User: The target is the phosphomevalonate dehydratase small subunit-like domain-containing protein.

Target sequence: MKSFKCHKISDGRSEGPAIISTDDVMFYLIDPKTGVVIEEGHSLEHKSISGKIMIFPSGKGSSVVQADGLFQLMKENSQPKGMIVEHPETVLVTSAILFEIPMVSQVEPEFYQTVKEGDTVIIDADHETVTIMD

Starting nanobody, numbered sequentially: QVQLQESGGGSVQAGGSLRLSCVASGSISDFYEIDWYRQAPGKQRELVAGILSAGILFYGDFVKGRFTISRDNAKNTVYLQMDSLKPEDTAVYYCAAFPSYSSTADDAYWGHGTQVTVSS

Folding the sequences together gives this model.
Amino acid sequence: MKSFKCHKISDGRSEGPAIISTDDVMFYLIDPKTGVVIEEGHSLEHKSISGKIMIFPSGKGSSVVQADGLFQLMKENSQPKGMIVEHPETVLVTSAILFEIPMVSQVEPEFYQTVKEGDTVIIDADHETVTIMD
Amino acid sequence: QVQLQESGGGSVQAGGSLRLSCVASGSISDFYEIDWYRQAPGKQRELVAGILSAGILFYGDFVKGRFTISRDNAKNTVYLQMDSLKPEDTAVYYCAAFPSYSSTADDAYWGHGTQVTVSS
């Protein structure tokens, strides 16, 4: 078990398996019925983000498509449990807060060197910590 | 100031095809995102398709592979190829250009719309 400092963007605590993207995420290009990324050529293509802690660089798309995309995931309960973002931007931040998904940024660099896909990760945005469980 | 003009609408029987064009007065490469929306009388406007400046394409769920968005930067035109048309596709179709990734619908430039009517 190892904890790292971070910066809160959206309140809350969540826990789940880590899924790690090297590409910016457009929620509208995630199938809401399965949580599977359908964006061609995306690092997460054919993988489900449903119920996971999603670790990614940033979002993309207008506020219209990002908000609607994330809303469709919420309707089907396929949204990520929490989000760890390297480069937060206004659309992504607003969407996470609106839909009450825990989100943090500015996690200590050692976190990114330590975390592996499938690791159990705990976001505690209220206390500004991210924890990797053994 | 950017002006958008849609064309290619009209009447067609179910199962038919139409190709819509959206021509911009400025360079379409200057926009972060260009979308097609549609609105039937008494209904909310809904996203049909879009294209990001990076070339990433996306479609509304109801499209189910029947429509294809594309662009030609040299002609400052975005196209919507609509195949296997259904009566429920009857609407006014609008193109919208979003100047930046943080743009809302109110920040976008909108065309005047083109009517598509699909008869059974």
């Amino acid at each position: 078990m190892k904890s790292f400092k971070c910066h809160k963007i959206s309140d809350g605590r969540s826990e789940g398996p880590a899924i790690i993207s090297t590409d910016d995420v457009m929620f509208y290009l995630i199938d809401p019925k399965t949580g599977v990324v359908i964006e061609e050529g995306h690092s997460l293509e054919h993988k489900s983000i449903s119920g996971k802690i999603m670790i990614f660089p940033s979002g993309k798309g207008s506020s219209v498509v990002q908000a609607d995309g994330l809303f469709q995931l919420m309707k089907e309960n396929s949204q990520p449990k929490g989000m760890i973002v390297e480069h937060p931007e206004t659309v992504l931040v607003t969407s996470a807060i609106l839909f009450e998904i825990p989100m943090v940024s500015q996690v200590e660099p050692e976190f990114y060197q330590t975390v592996k896909e499938g690791d159990t990760v705990i976001i505690d945005a209220d206390h500004e910590t991210v924890t990797i469980m053994d | 100031q950017v002006q958008l003009q849609e064309s290619g609408g009209g009447s067609v029987q179910a199962g038919g095809s139409l190709r819509l064009s959206c021509v911009a007065s400025g360079s379409i490469s200057d926009f972060y995102e260009i979308d097609w929306y549609r609105q039937a009388p008494g209904k909310q406007r809904e996203l049909v398709a879009g294209i990001l400046s990076a070339g990433i394409l996306f479609y509304g769920d109801f499209v189910k592979g029947r429509f294809t968005i594309s662009r030609d930067n040299a002609k400052n035109t975005v196209y919507l190829q609509m195949d296997s048309l259904k009566p429920e596709d009857t609407a006014v179709y609008y193109c919208a250009a979003f100047p930046s990734y943080s743009s809302t619908a109110d920040d976008a430039y909108w065309g005047h719309g083109t009517q598509v009517t699909v008869s059974s």

Expert: All structures and binding effects here are predicted from modelled interfaces, not measured.

User: Binder phenylalanine 58 to tyrosine: good idea or bad idea for binding?

Expert: Bad idea; predicted binding drops. Both rings rest against target Met26, Tyr28, Leu29 and Val65, so the contacts don't explain it, though a hydroxyl may be unwelcome in this hydrophobic patch. The start remains the incumbent, the design each mutation builds on.

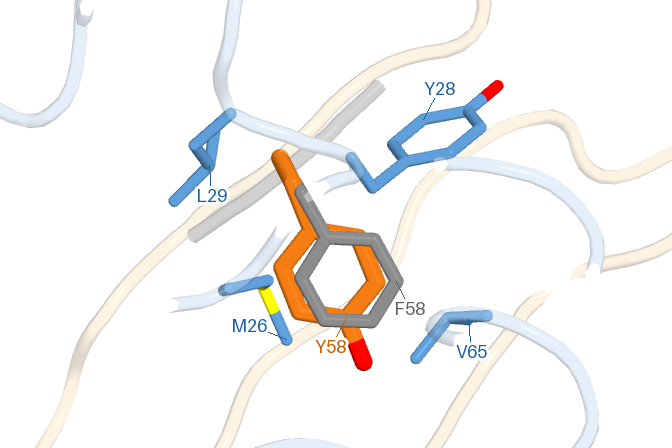
Phenylalanine 58 to tyrosine, old side chain gray and new orange, with target Met26, Tyr28, Leu29 and Val65 in blue. Each close-up shows one of several predicted models, with close polar atoms joined by dashes; the description keeps to bonds found in a majority of the models.

User: Is glutamate 33 to aspartate, with serine 102 to asparagine, bad news?

Expert: Yes, predicted binding suffers greatly, and no reliable pose emerges. Binder Glu33 hydrogen-bonds to the backbone and side chain of target Ser62, while binder Ser102 only grazes the target. Aspartate may be too short, but this pair cannot separate the effects.

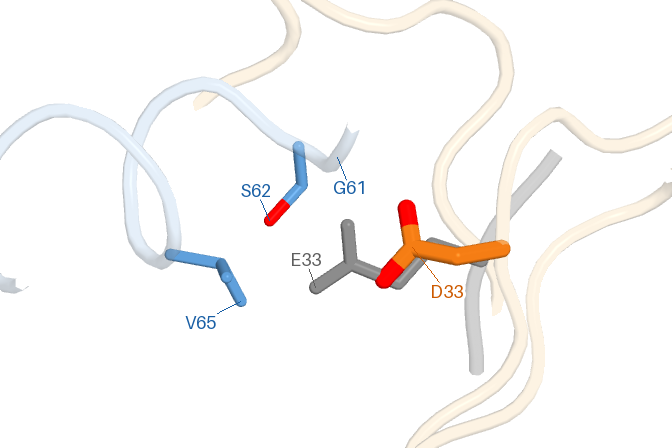
Glutamate 33 to aspartate, with target Gly61, Ser62 and Val65.

User: What would you anticipate from threonine 104 to asparagine?

Expert: A predicted decline. Threonine brushes target Ser63 and Val64; asparagine makes no lasting contact. The pose shifts, separating binder Ile56 from target Glu39 and Lys60, and binder Phe98 from target Val64, which may explain the cost.

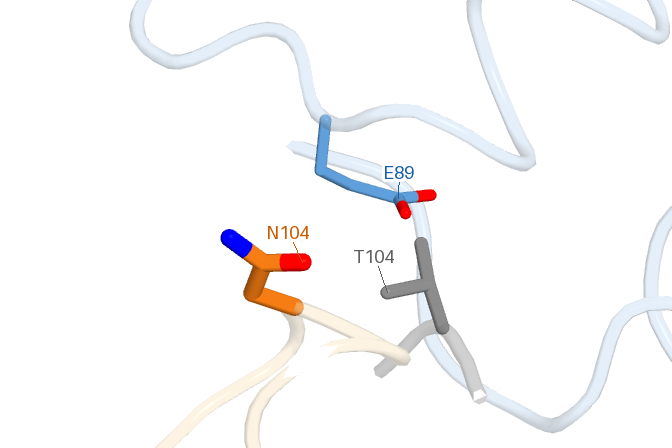
Threonine 104 to asparagine, with target Glu89 and the old binder overlaid on the new pose.

User: Leucine 52 to valine plus isoleucine 56 to asparagine: good idea or bad?

Expert: Bad idea; predicted binding drops sharply. Both original residues lie against target Lys60, and the isoleucine also meets target Glu39. The variant cannot be placed confidently, perhaps because it sheds nonpolar surface at both positions.

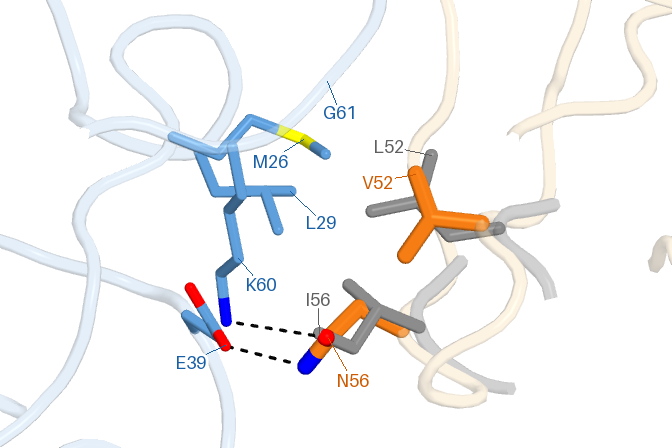
Leucine 52 to valine and isoleucine 56 to asparagine, with target Met26, Glu39 and Lys60.

User: Is isoleucine 56 to threonine, with serine 100 to arginine, bad news?

Expert: No, good news: predicted binding rises, and this becomes the incumbent. Threonine keeps the contact with target Glu39 but loses Lys60, and neither residue at binder position 100 steadily touches the target. The contacts don't explain the gain, and neither mutation can claim it alone.

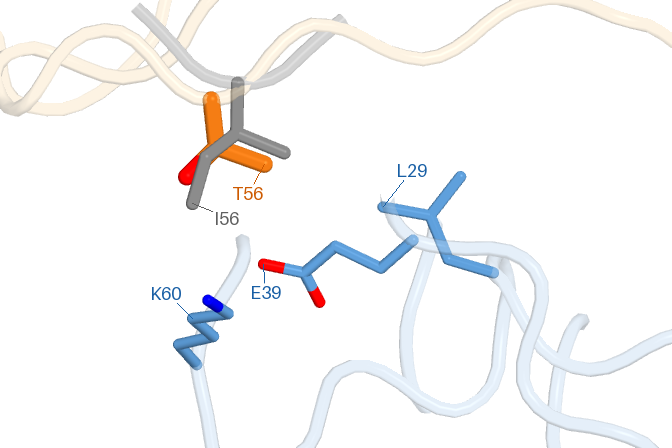
Isoleucine 56 to threonine, with target Leu29, Glu39 and Lys60.

User: What would you expect from glutamate 33 to aspartate alone?

Expert: A steep predicted decline, with no dependable pose. Aspartate keeps the charge but is one methylene shorter, suggesting that the hydrogen bonds to target Ser62 require reach.

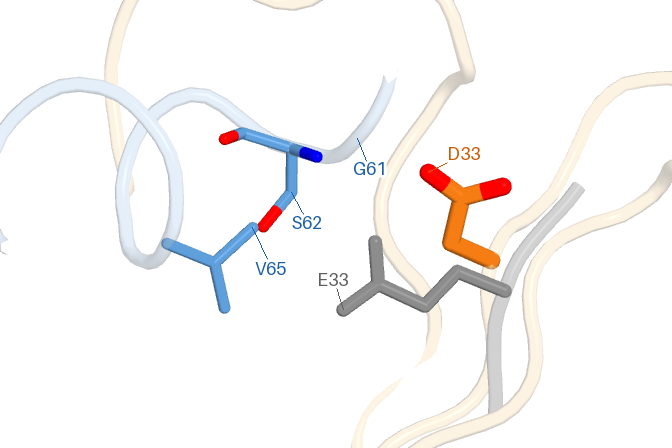
Glutamate 33 to aspartate, with target Gly61, Ser62 and Val65.

User: Phenylalanine 98 to leucine: good idea or bad?

Expert: Bad idea; computed binding falls a long way. The ring sits against target Ser62 and Val64, whereas the leucine design has no convincing placement. Hydrophobicity alone seems insufficient without the ring's size or flat shape.

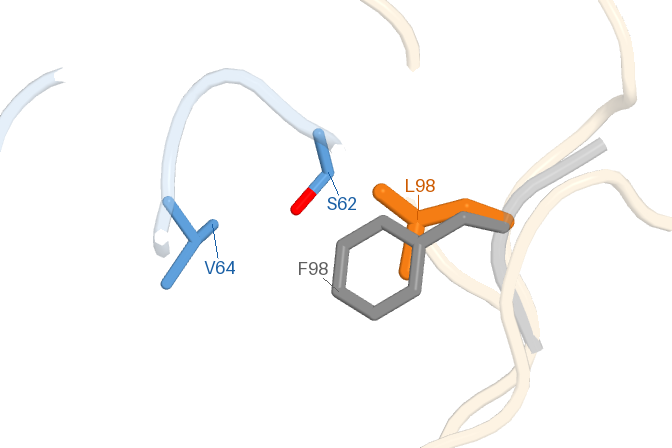
Phenylalanine 98 to leucine, overlaid on the earlier pose, with target Ser62 and Val64.

User: Is it bad news to combine glutamate 33 to leucine, phenylalanine 58 to valine and tyrosine 101 to leucine?

Expert: Yes, predicted binding suffers heavily, and the pose is uncertain. Binder Leu33 cannot offer side-chain hydrogen bonds to target Ser62, and binder Val58 has less surface for the hydrophobic patch. Also gone is the incumbent's Tyr101, which bonds to the backbone of target Gly59 and touches Lys60 and Glu89. Any of these could contribute.

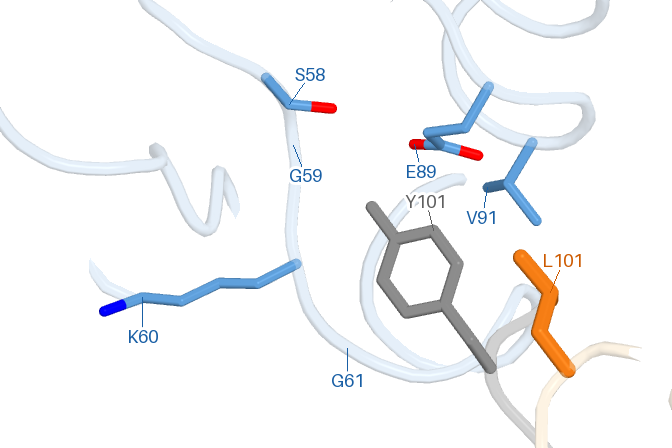
Tyrosine 101 to leucine, overlaid on the earlier pose, with target Gly59, Lys60 and Glu89.

User: What would you anticipate from leucine 52 to tyrosine with phenylalanine 98 to leucine?

Expert: A large predicted decline, without a trustworthy pose. Binder Leu52 nestles against target Met26 and Lys60, where tyrosine might be crowded. However, the mutation at 98 is already damaging alone, so tyrosine's share is unknown.

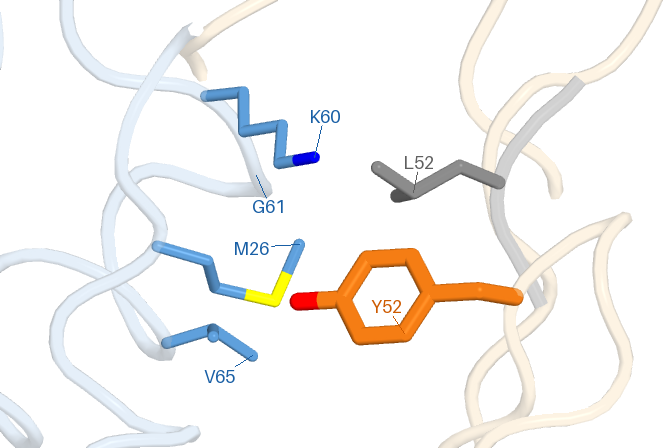
Leucine 52 to tyrosine, with target Met26, Lys60, Gly61 and Val65.

User: Leucine 52 to isoleucine plus alanine 105 to serine: good idea or bad?

Expert: Bad idea; predicted binding drops steeply. The binder docks differently, with Ile52 keeping target Met26 but trading Lys60 for Leu29. Serine loses alanine's faint touch on target Val64. Branching nearer the backbone may fit poorly at 52, though that mutation is not isolated.

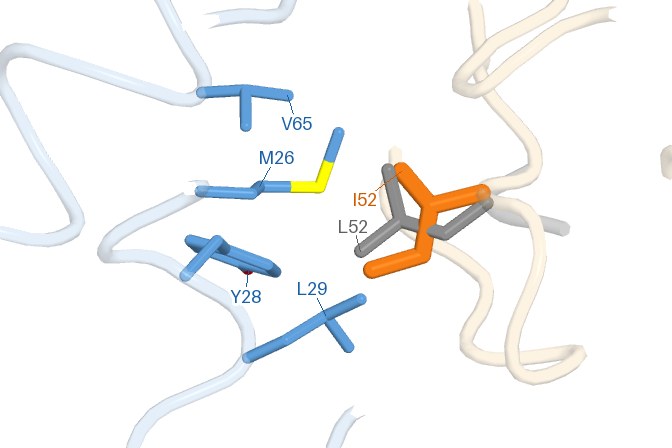
Leucine 52 to isoleucine, with target Met26, Tyr28, Leu29 and Val65 and the old binder overlaid on the new pose.

User: Is alanine 54 to aspartate bad news?

Expert: No, good news: modelled binding rises, making this the incumbent. Alanine has no stable contact, while aspartate forms a salt bridge with target Lys60. Binder Tyr32 now touches that lysine, binder Thr56 hydrogen-bonds to it, and binder Leu52 reaches target Gly61. The charge pairing plausibly holds the lysine where its neighbours can engage it.

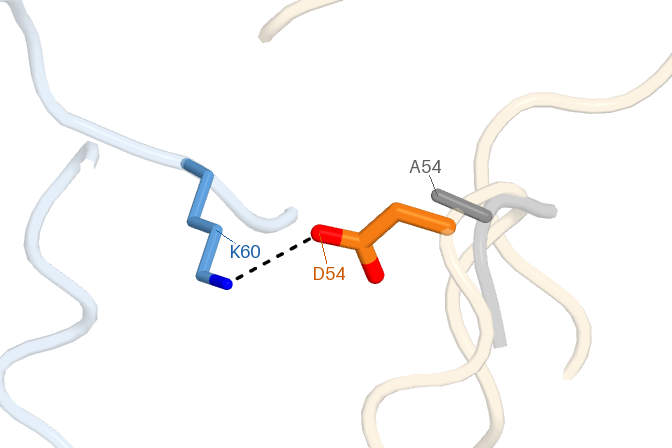
Alanine 54 to aspartate, with target Lys60.

User: What would you expect from leucine 52 to valine with alanine 105 to lysine?

Expert: A severe predicted decline, leaving the pose unresolved. Binder Leu52 spans target Met26, Lys60 and Gly61, while binder Ala105 skims target Ser63 and Val64. Valine may fall short, lysine may be too bulky, or both.

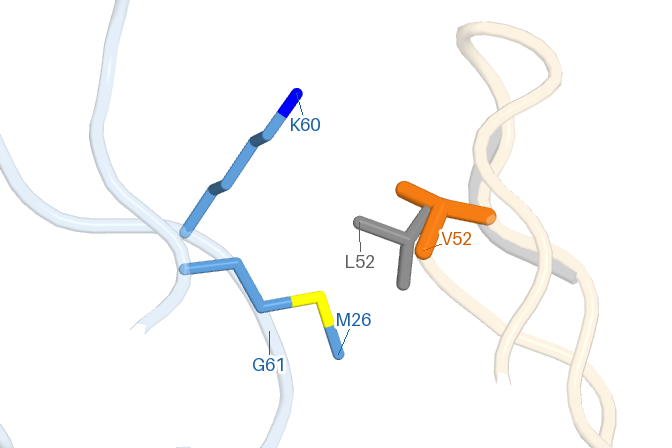
Leucine 52 to valine, overlaid on the earlier pose, with target Met26, Lys60 and Gly61.

User: Tyrosine 101 to aspartate, threonine 104 to glycine and alanine 105 to aspartate: good idea or bad?

Expert: Bad idea; predicted binding plunges. Binder position 101 has no steady contact before or after. Replacing glancing contacts, the glycine makes a backbone hydrogen bond with target Gly61, and binder Asp105 bonds to target Ser63. But the pose shifts, and despite some new packing, binder Tyr32 loses target Gly61 and binder Tyr37 loses target Val64. The additions apparently don't repay the disruption.

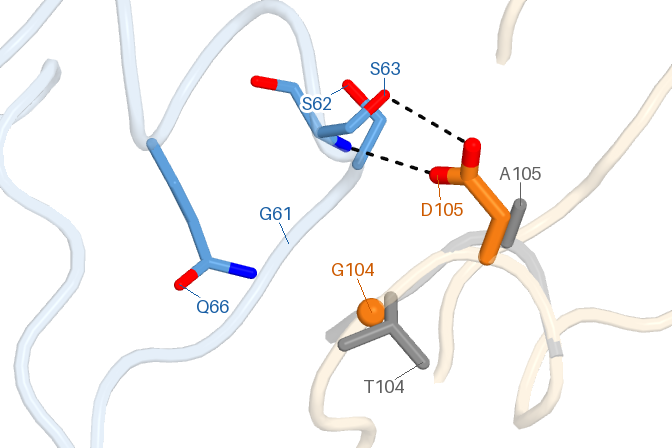
Alanine 105 to aspartate and threonine 104 to glycine, with target Gly61, Ser62, Ser63 and Gln66 and the old binder overlaid on the new pose.

User: Is it bad news to combine glutamate 33 to glutamine, aspartate 54 to glutamate and tyrosine 101 to isoleucine?

Expert: No, good news: predicted binding rises, and all three enter the incumbent. Glutamine keeps the hydrogen bonds to target Ser62, though with less packing, so charge seems dispensable there. Glutamate preserves the salt bridge to target Lys60, and isoleucine gains contact with target Glu89, while binder Tyr32 leaves the lysine. No single mutation can take the credit.

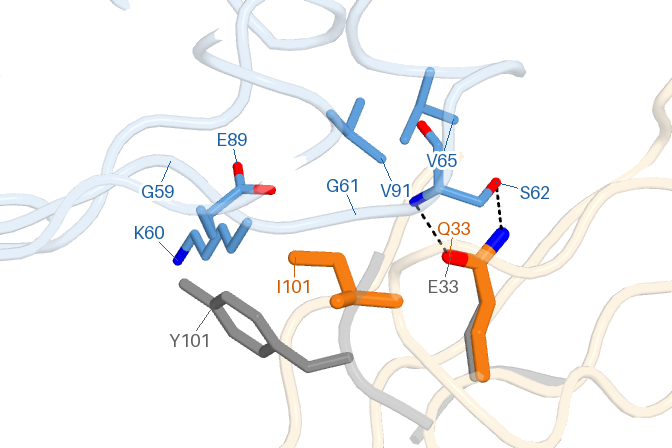
Glutamate 33 to glutamine and tyrosine 101 to isoleucine, with target Lys60, Ser62 and Glu89.

User: What would you anticipate from threonine 56 to isoleucine?

Expert: A large predicted decline. Threonine touches target Met26 and hydrogen-bonds to Lys60; isoleucine, lacking a hydroxyl, meets only target Glu39. Despite gains at target Ser62 and Ser63, binder Leu52 loses target Gly61, and binder Tyr59 loses its backbone bond to target Tyr28. Threonine's bond to the lysine probably helps seat this loop.

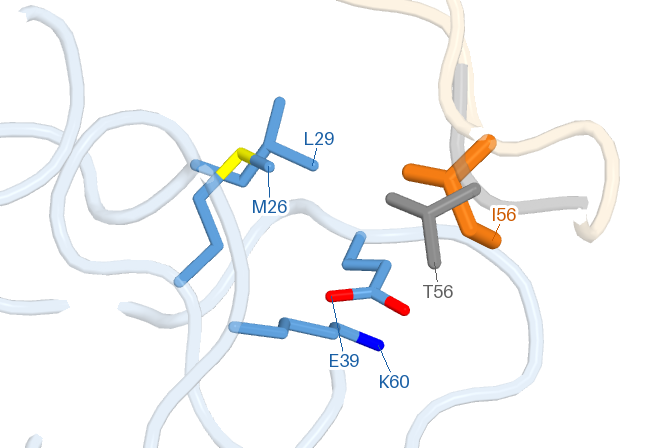
Threonine 56 to isoleucine, with target Met26, Leu29, Glu39 and Lys60.

User: Threonine 56 to alanine plus tyrosine 59 to isoleucine: good idea or bad?

Expert: Bad idea; expected binding drops sharply. Alanine only grazes target Met26, Glu39 and Lys60, forfeiting the hydrogen bond, and binder position 59 loses its backbone bond to target Tyr28. Either loss may outweigh binder Gln33's added packing against target Ser62.

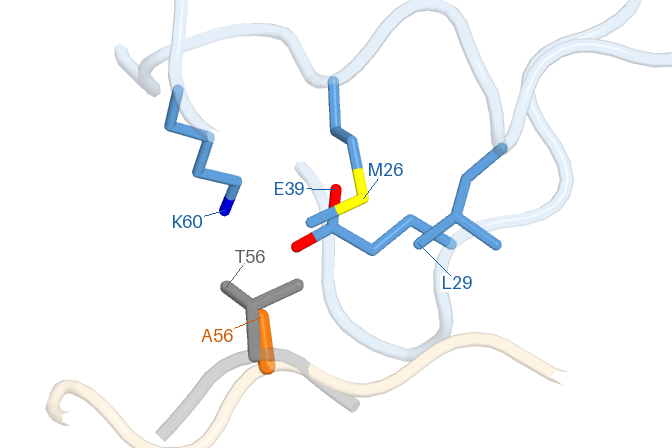
Threonine 56 to alanine, with target Met26, Leu29, Glu39 and Lys60.

User: Which design is best overall?

Expert: The incumbent, carrying Gln33, Glu54, Thr56, Arg100 and Ile101. It has a confidently modelled interface and is predicted to bind far better than the start.

Its sequence: QVQLQESGGGSVQAGGSLRLSCVASGSISDFYQIDWYRQAPGKQRELVAGILSEGTLFYGDFVKGRFTISRDNAKNTVYLQMDSLKPEDTAVYYCAAFPRISSTADDAYWGHGTQVTVSS

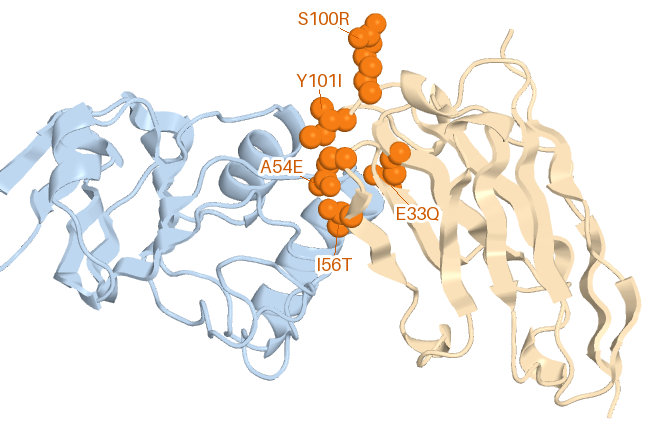
The final complex, target pale blue and binder pale orange, with side chains that differ from the start as orange spheres.

User: What does this target want from a binder?

Expert: The predictions favor surrounding target Lys60 with an acidic residue at binder position 54, a hydrogen-bonding threonine at 56 and leucine at 52, although that leucine is only ever changed alongside other residues. They favor glutamate or glutamine at binder position 33, long enough to reach target Ser62, with binder Tyr32 holding the backbone of target Gly61. The target's Met26, Tyr28, Leu29 and Val65 patch suits binder Phe58. Binder Arg100 and Ile101 are compatible, but their individual value is unknown.

The predictions argue against shortening binder residue 33, adding a hydroxyl at 58 or removing one at 56. They also disfavor leucine in place of binder Phe98, though that ring is not among the final design's steady contacts. Be wary around binder positions 104 and 105, where even lightly touching residues may influence the whole pose.